Student: A binder for Cas2, a CRISPR-associated endoribonuclease from a Thermoprotei archaeon, faces strands and loops that mix hydrophobic side chains with polar and charged ones. How can it cover the greasy parts without leaving buried polar groups short of partners?

The target sequence is: MLYLIIYDITEDKIRYRISQIIMDWGGERIQYSAFKIELEPEELNNLLLKLKTIIGHTRGRITAVPICAKDLEKIITLINNYNLPRKDIIL

The starting minibinder is: MDEQLRELFTPEELDEFRASQRENAEELRRWGRENGLSFSPELYDALEIVFFDAVIRARRAGLSLEEIREAGSTAMNQVIEVIKEPLLS

Co-folded model of the target and the binder:
């Protein structure tokens, strides 16, 4: 299944690492923070879990969009530390 | 992202970019209606990220405001075309 992956990651080193992982998994860059990738749904879940681990406590958002007439309305968004009231993250 | 935008642009400039981004989003909504499709709010939020990521990069490359706005629209529309392509097959 074809997916669009779009992310907003503030930390430069993590953003670079995210892009490299997506490309290692066969992603094609469309824009700086937007990729197209063909994965089975279970593979997508595994990729997103790996990316979430890399992001850790860093502010960021990753959205995965299935690109298929039947499934386009089923959007997967991972929000990590975005607009959180806290935490140890300050600057 | 919002912090970077406030650092790089005046509120008035940001309002103009937001208006441009909304115009591109409304064009997609209209296309969707014409084709019997409704896209989730999460997709539009993600497209906004694409637009403003390009705006930030263009600003840091030293482009003019008009070129920056065009960069945002171009980036967003490239992603939109990727979305549309399989839906038209």
């Amino acid at each position: 299944m074809l997916y669009l992956i779009i992310y907003d990651i503030t930390e430069d080193k993590i953003r670079y690492r995210i892009s490299q992982i997506i490309m290692d998994w066969g992603g094609e860059r469309i824009q700086y923070s937007a990729f197209k990738i063909e994965l089975e749904p279970e593979e997508l879940n595994n990729l997103l879990l790996k990316l979430k681990t890399i992001i850790g406590h860093t502010r960021g958002r990753i959205t995965a969009v299935p690109i298929c007439a039947k499934d386009l309305e089923k959007i997967i968004t991972l929000i990590n530390n975005y607009n959180l009231p806290r935490k140890d993250i300050i600057l | 992202m919002d912090e970077q935008l406030r650092e790089l642009f005046t509120p008035e400039e940001l309002d103009e970019f937001r208006a441009s981004q909304r115009e591109n989003a409304e064009e997609l909504r209209r296309w969707g209606r014409e084709n019997g499709l409704s896209f989730s709010p999460e997709l539009y939020d993600a497209l906004e990220i694409v637009f403003f990521d390009a705006v930030i990069r263009a600003r840091r490359a030293g482009l003019s405001l008009e070129e920056i706005r065009e960069a945002g629209s171009t980036a967003m529309n490239q992603v939109i075309e990727v979305i549309k392509e399989p839906l038209l097959s």

Tutor: We can compare each mutant with its parent, the best design up to that point. Every structure here, and every verdict on binding, comes from computation and not from measurement.

Student: What happens with Ala46Tyr in the binder's helix 3 and Gln78Thr in helix 4?

Tutor: The pair is predicted to be strongly deleterious. In the parent, Ala46 sits against the target's Ile6 and Thr63, and Gln78 hydrogen-bonds to the target's Gln31. The mutant cannot be placed reliably on Cas2. Tyrosine may be too bulky for alanine's space, and threonine too short to reach Gln31, but their effects cannot be separated.

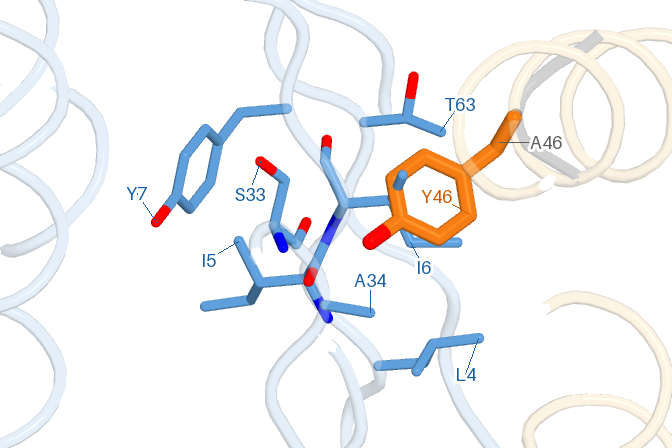
Ala46Tyr, overlaid on the parent's pose, with the old side chain gray, the new one orange, and target residues including Ile6 and Thr63 blue. The close-ups each come from a single predicted structure, whose polar contacts are dashed; the text follows the consensus of the predictions, so the two can differ.

Student: And Pro86Ala, near the end of helix 4?

Tutor: It is predicted to be neutral. Alanine rests on the target's Ile67 as proline does, so that contact seems not to need the ring. The binder's Val79 also picks up target Ile30, but the parent is retained.

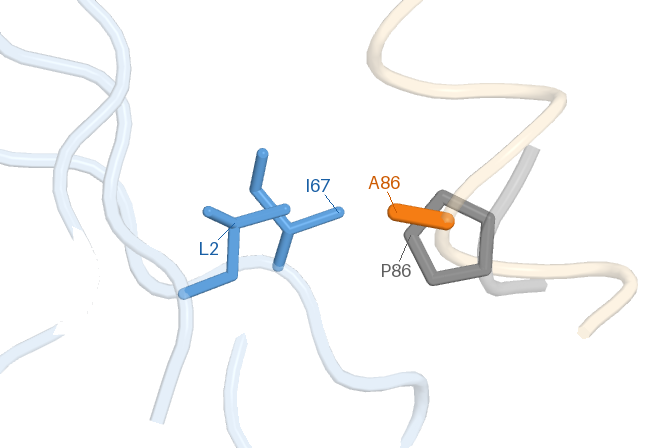
Pro86Ala beside target Leu2 and Ile67.

Student: How about Phe39Val, in the loop before helix 3, with Val82Met in helix 4?

Tutor: Predicted affinity falls sharply. Phe39 lies against the target's Leu72, which valine hardly reaches. Met82 keeps valine's contacts with target Ile30 and Lys36 and adds Leu4. Elsewhere, binder Leu43 gains target Ile75, but the binder's Val50, Val79 and Leu87 lose Gln31, Leu4 and Leu72, respectively. Poorer loop packing, crowding by methionine, or both could be responsible.

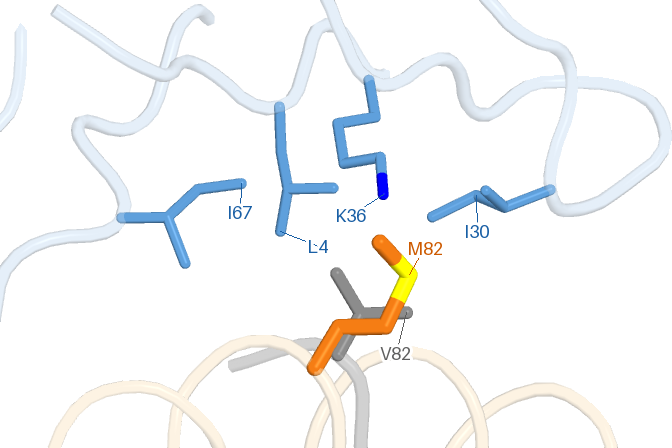
Val82Met among target Leu4, Ile30, Lys36 and Ile67.

Student: What about Ser38Arg in that loop and Ala75Thr in helix 4?

Tutor: This mutant ranks far worse, and its model gives no trustworthy binding arrangement. Ser38 has no stable target partner in the parent, while Ala75 lies against the target's Gln31. A branched threonine might not fit there, though the long, charged arginine could also disturb the loop.

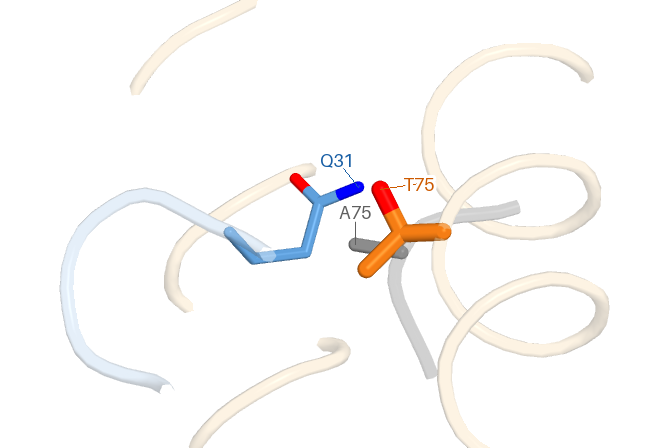
Ala75Thr next to target Gln31.

Student: Suppose we combine Phe39Leu with Leu43Ile in helix 3?

Tutor: That is expected to hurt. Leu39 still meets the target's Leu72, but where Leu43 packs against target Val65, Ile43 only grazes Val65 and Leu4. Isoleucine branches closer to the backbone and may fill this space less well. Losing the aromatic ring at 39 could contribute too.

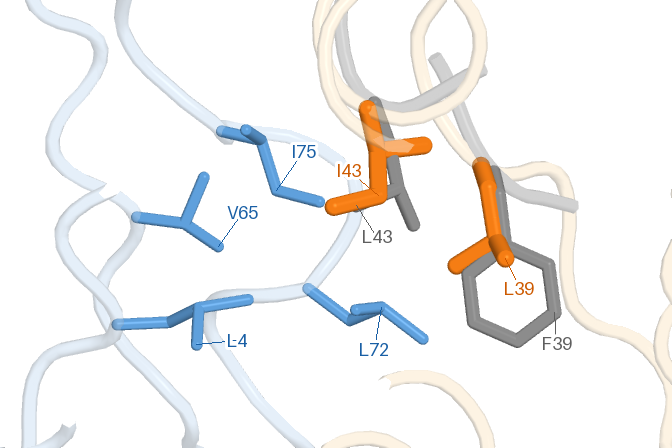
Leu43Ile and Phe39Leu with target Leu4, Val65, Leu72 and Ile75.

Student: And Ser73Asn with Gln78Glu, both in helix 4?

Tutor: Predicted binding is about the same, so neither is kept. Position 73 has no steady contact either way, and glutamate, similar in length to glutamine, preserves the hydrogen bond to the target's Gln31. Binder Val79 gains target Ile30, while binder Pro86 loses Ile67.

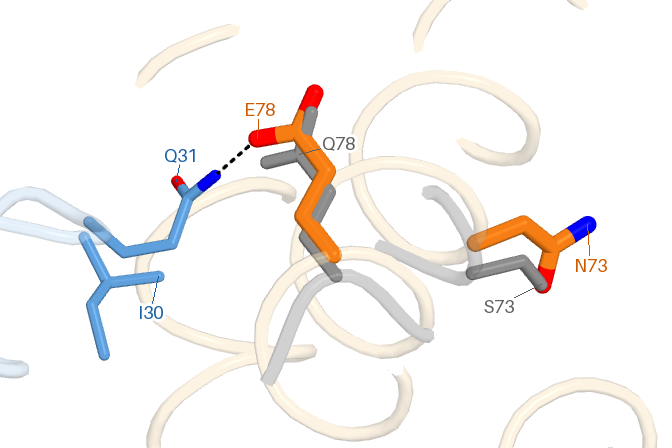
Gln78Glu and Ser73Asn, shown with target Ile30 and Gln31.

Student: What do Ile49Phe and Arg57Glu do in helix 3?

Tutor: The mutant is predicted to bind worse. Ile49 touches the target's Ile6 and Asp8, whereas phenylalanine touches Tyr7 and Asp8. Glu57 stays against target Tyr32, as arginine does. The binder's Asp53 gains a salt bridge to target Arg15 and a hydrogen bond to Ser33, but binder Ala46 loses Thr63. Perhaps the new polar contacts cannot repay the lost strand packing, although the charge reversal may matter as well.

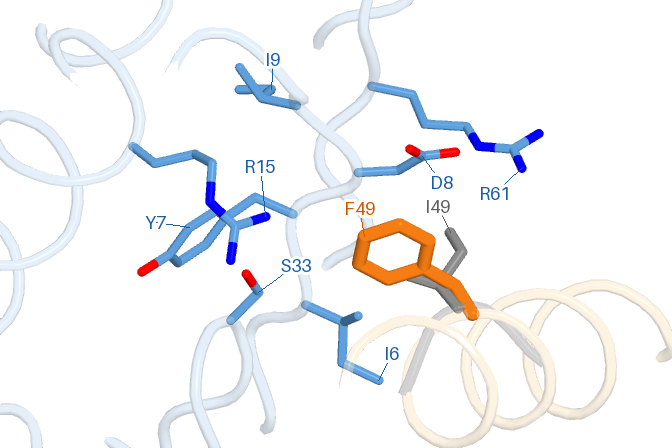
Ile49Phe near target residues including Ile6, Tyr7 and Asp8.

Student: How do Glu42Lys in helix 3 and Leu87Ile in helix 4 fare?

Tutor: Together they are predicted to be deleterious. Glu42 only brushes the target's Thr63, Ile75 and Thr77, while lysine settles on Ile75. Leu87 covers target Ala69 and Leu72, but isoleucine keeps only Leu72. Binder Val79 again gains target Ile30. The cost could lie in the reduced coverage or in the reversed charge.

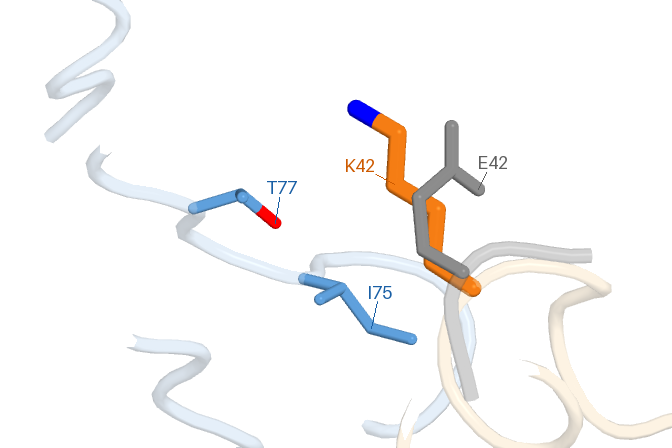
Glu42Lys beside target Ile75 and Thr77.

Student: What about Val79Leu alone, in helix 4?

Tutor: Predicted affinity drops steeply. Valine contacts the target's Leu4, and leucine reaches Leu4, Ile6, Ile30, Gln31 and Ala34. Touching more residues need not mean fitting better: the larger side chain probably crowds the space between the helix and the target's strands.

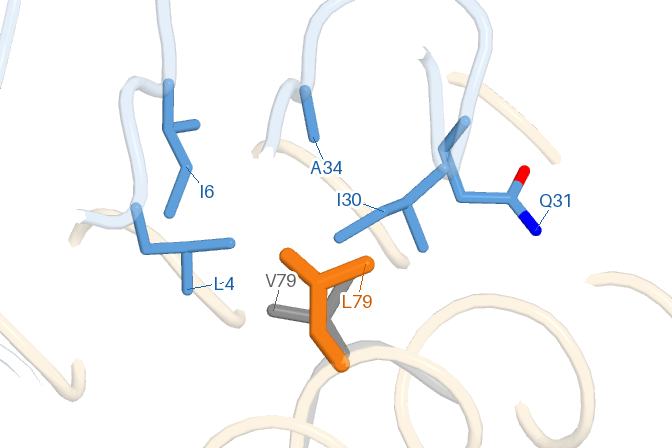
Val79Leu among target Leu4, Ile6, Ile30, Gln31 and Ala34.

Student: And Ser40Pro in the loop, with Glu66Asp in helix 4?

Tutor: This pair is predicted to be beneficial, and the mutant becomes the parent. Ser40 skims the target's Ile75, whereas proline packs against both Leu72 and Ile75. Binder Asp45 gains a salt bridge to target Arg61, though binder Leu87 loses Leu72. Position 66 has no steady contact before or after, so proline, with its nonpolar ring and restricted backbone, is the likelier contributor, but no mutant isolates it.

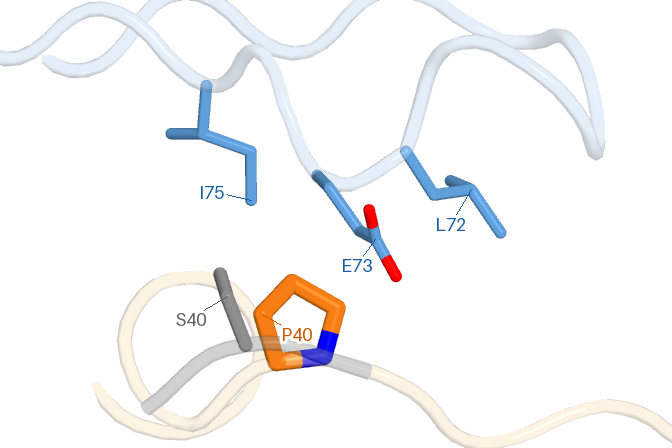
Ser40Pro beside target Leu72, Glu73 and Ile75.

Student: On that parent, what comes of Gln78Glu with Val82Ile?

Tutor: It ranks worse. Glu78 maintains the hydrogen bond to the target's Gln31, while Ile82 keeps target Ile30 but loses Lys36. Since Gln78Glu appears in an earlier neutral pair, suspicion falls on position 82.

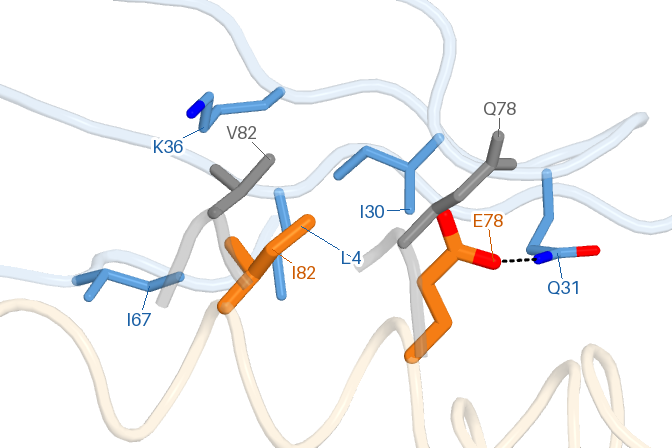
Val82Ile and Gln78Glu with target residues including Ile30, Gln31 and Lys36.

Student: What about Pro40Phe with Ala46Arg?

Tutor: They are expected to hurt badly, and no dependable bound structure emerges. The substitutions remove the proline that meets target Leu72 and Ile75, and the alanine facing Ile6 and Thr63. Both mutants with a large residue at 46 behave this way, which suggests limited room, although each carries another substitution.

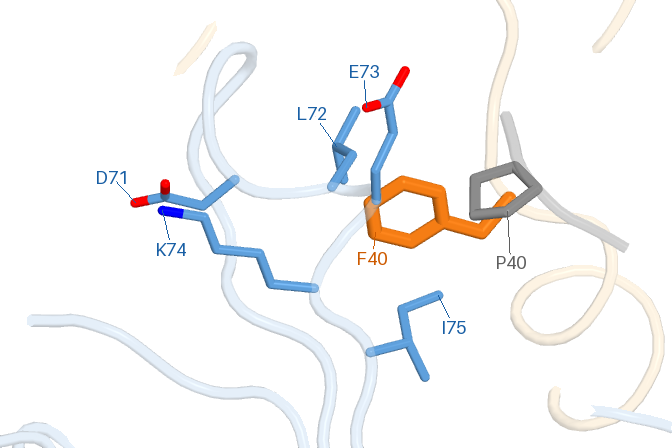
Pro40Phe, overlaid on the parent's pose, near target residues including Leu72 and Ile75.

Student: And Val82Ile by itself?

Tutor: Predicted affinity falls. Again the residue holds the target's Ile30 and gives up Lys36, and here binder Val79 also loses target Leu4. This substitution is therefore enough to incur a penalty, perhaps because its extra carbon nudges the helix out of position.

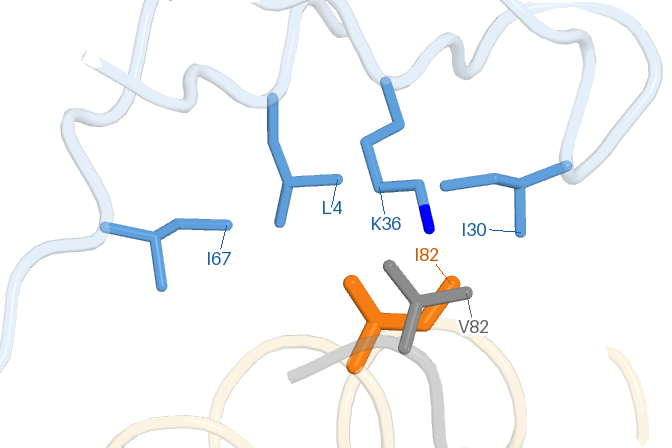
Val82Ile among target Leu4, Ile30, Lys36 and Ile67.

Student: What does Pro86Gly do?

Tutor: It is predicted to bind far better, and it is carried forward. Proline rests on the target's Ile67, whereas glycine scarcely touches Leu2 and Ile67, and binder Leu87 loses target Ala69. These contacts do not explain the gain. Alanine's neutral result on the earlier parent suggests that removing proline is not enough; glycine's unusual backbone freedom may let the helix end relax.

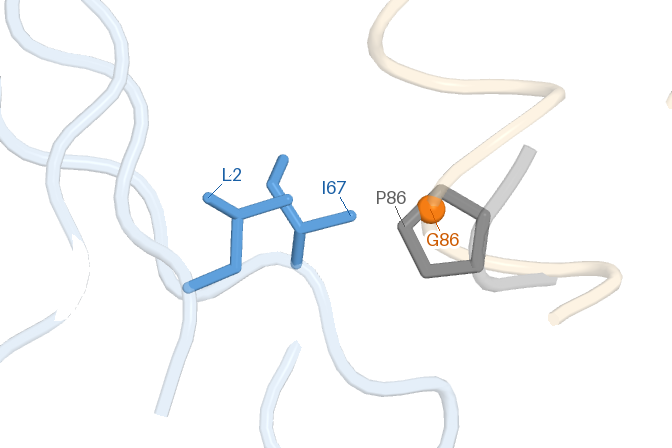
Pro86Gly beside target Leu2 and Ile67.

Student: How about Leu65Ile in helix 4?

Tutor: It ranks about level with the parent, which stays. Neither side chain engages the target steadily, and a new contact between binder Val79 and target Gln31 brings no evident benefit.

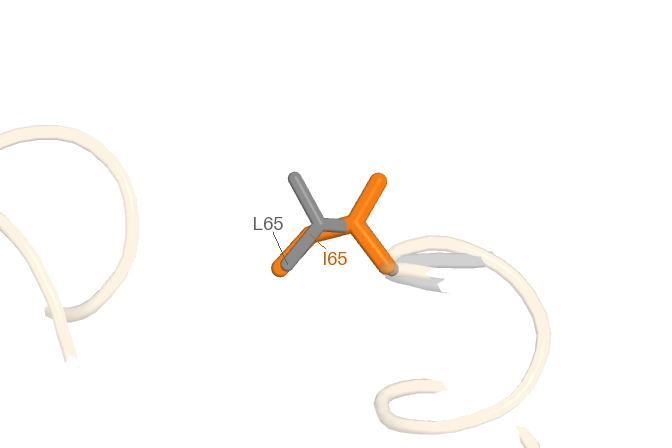
Leu65Ile, with no target residue near enough to be drawn.

Student: And Arg18Phe in helix 2 with Glu48Met in helix 3?

Tutor: Predicted affinity rises, and both are kept. Neither charged residue has a steady target partner in the parent. Now Phe18 lies against the target's Pro85 and Arg86, and Met48 also meets Pro85. The binder's Met1 joins them on Pro85, and its Asp2 hydrogen-bonds to the backbone of Arg86. Nonpolar side chains plausibly give this target loop a surface to settle on, though neither substitution can be credited alone.

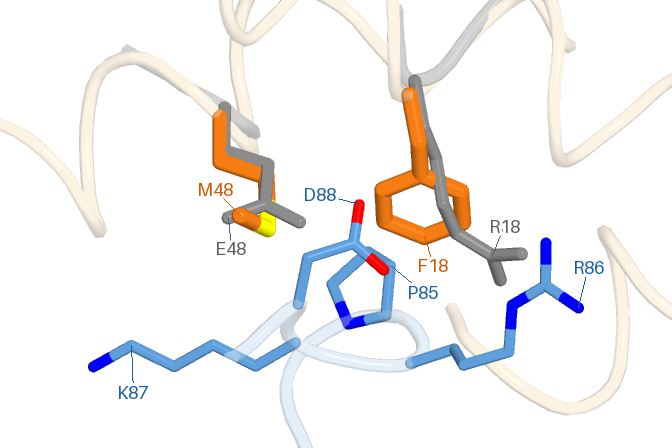
Arg18Phe and Glu48Met with target Pro85, Arg86, Lys87 and Asp88.

Student: Which design is best overall?

Tutor: That one, which ranks far better than the start and carries Arg18Phe, Ser40Pro, Glu48Met, Glu66Asp and Pro86Gly.

Its sequence is: MDEQLRELFTPEELDEFFASQRENAEELRRWGRENGLSFPPELYDALMIVFFDAVIRARRAGLSLDEIREAGSTAMNQVIEVIKEGLLS

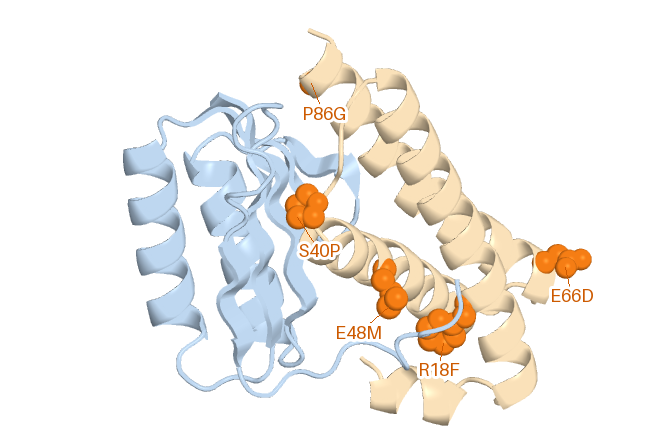
The whole final complex, with the target pale blue, the binder pale orange, and side chains that differ from the start as orange spheres.

Student: So what does this target want from a binder?

Tutor: The predictions favor closely fitted nonpolar side chains over the target's strands: binder Leu43 on Val65; Ala46, Ile49 and Val50 on Ile6; Val79 and Ile83 on Leu4; and Val82 on Ile30 and Lys36. They also favor covering the target's loops, with binder Phe39 and Pro40 around Leu72, and Phe18 and Met48 on Pro85. Glycine is preferred at binder position 86.

Polar groups find partners alongside this packing. In the final model, binder Gln78 hydrogen-bonds to target Gln31, while the binder's Glu3 forms a salt bridge with Arg59, its Asp15 with Arg86, and its Asp45 with Arg61 and Lys87.

The clearest thing to avoid is enlarging the binder's Val79 or Val82, where even one added carbon is predicted to weaken binding. Less certainly, because the evidence comes from paired substitutions, the predictions favor keeping Ala46 and Ala75 small and preserving the shapes of Phe39, Leu43, Ile49 and Leu87.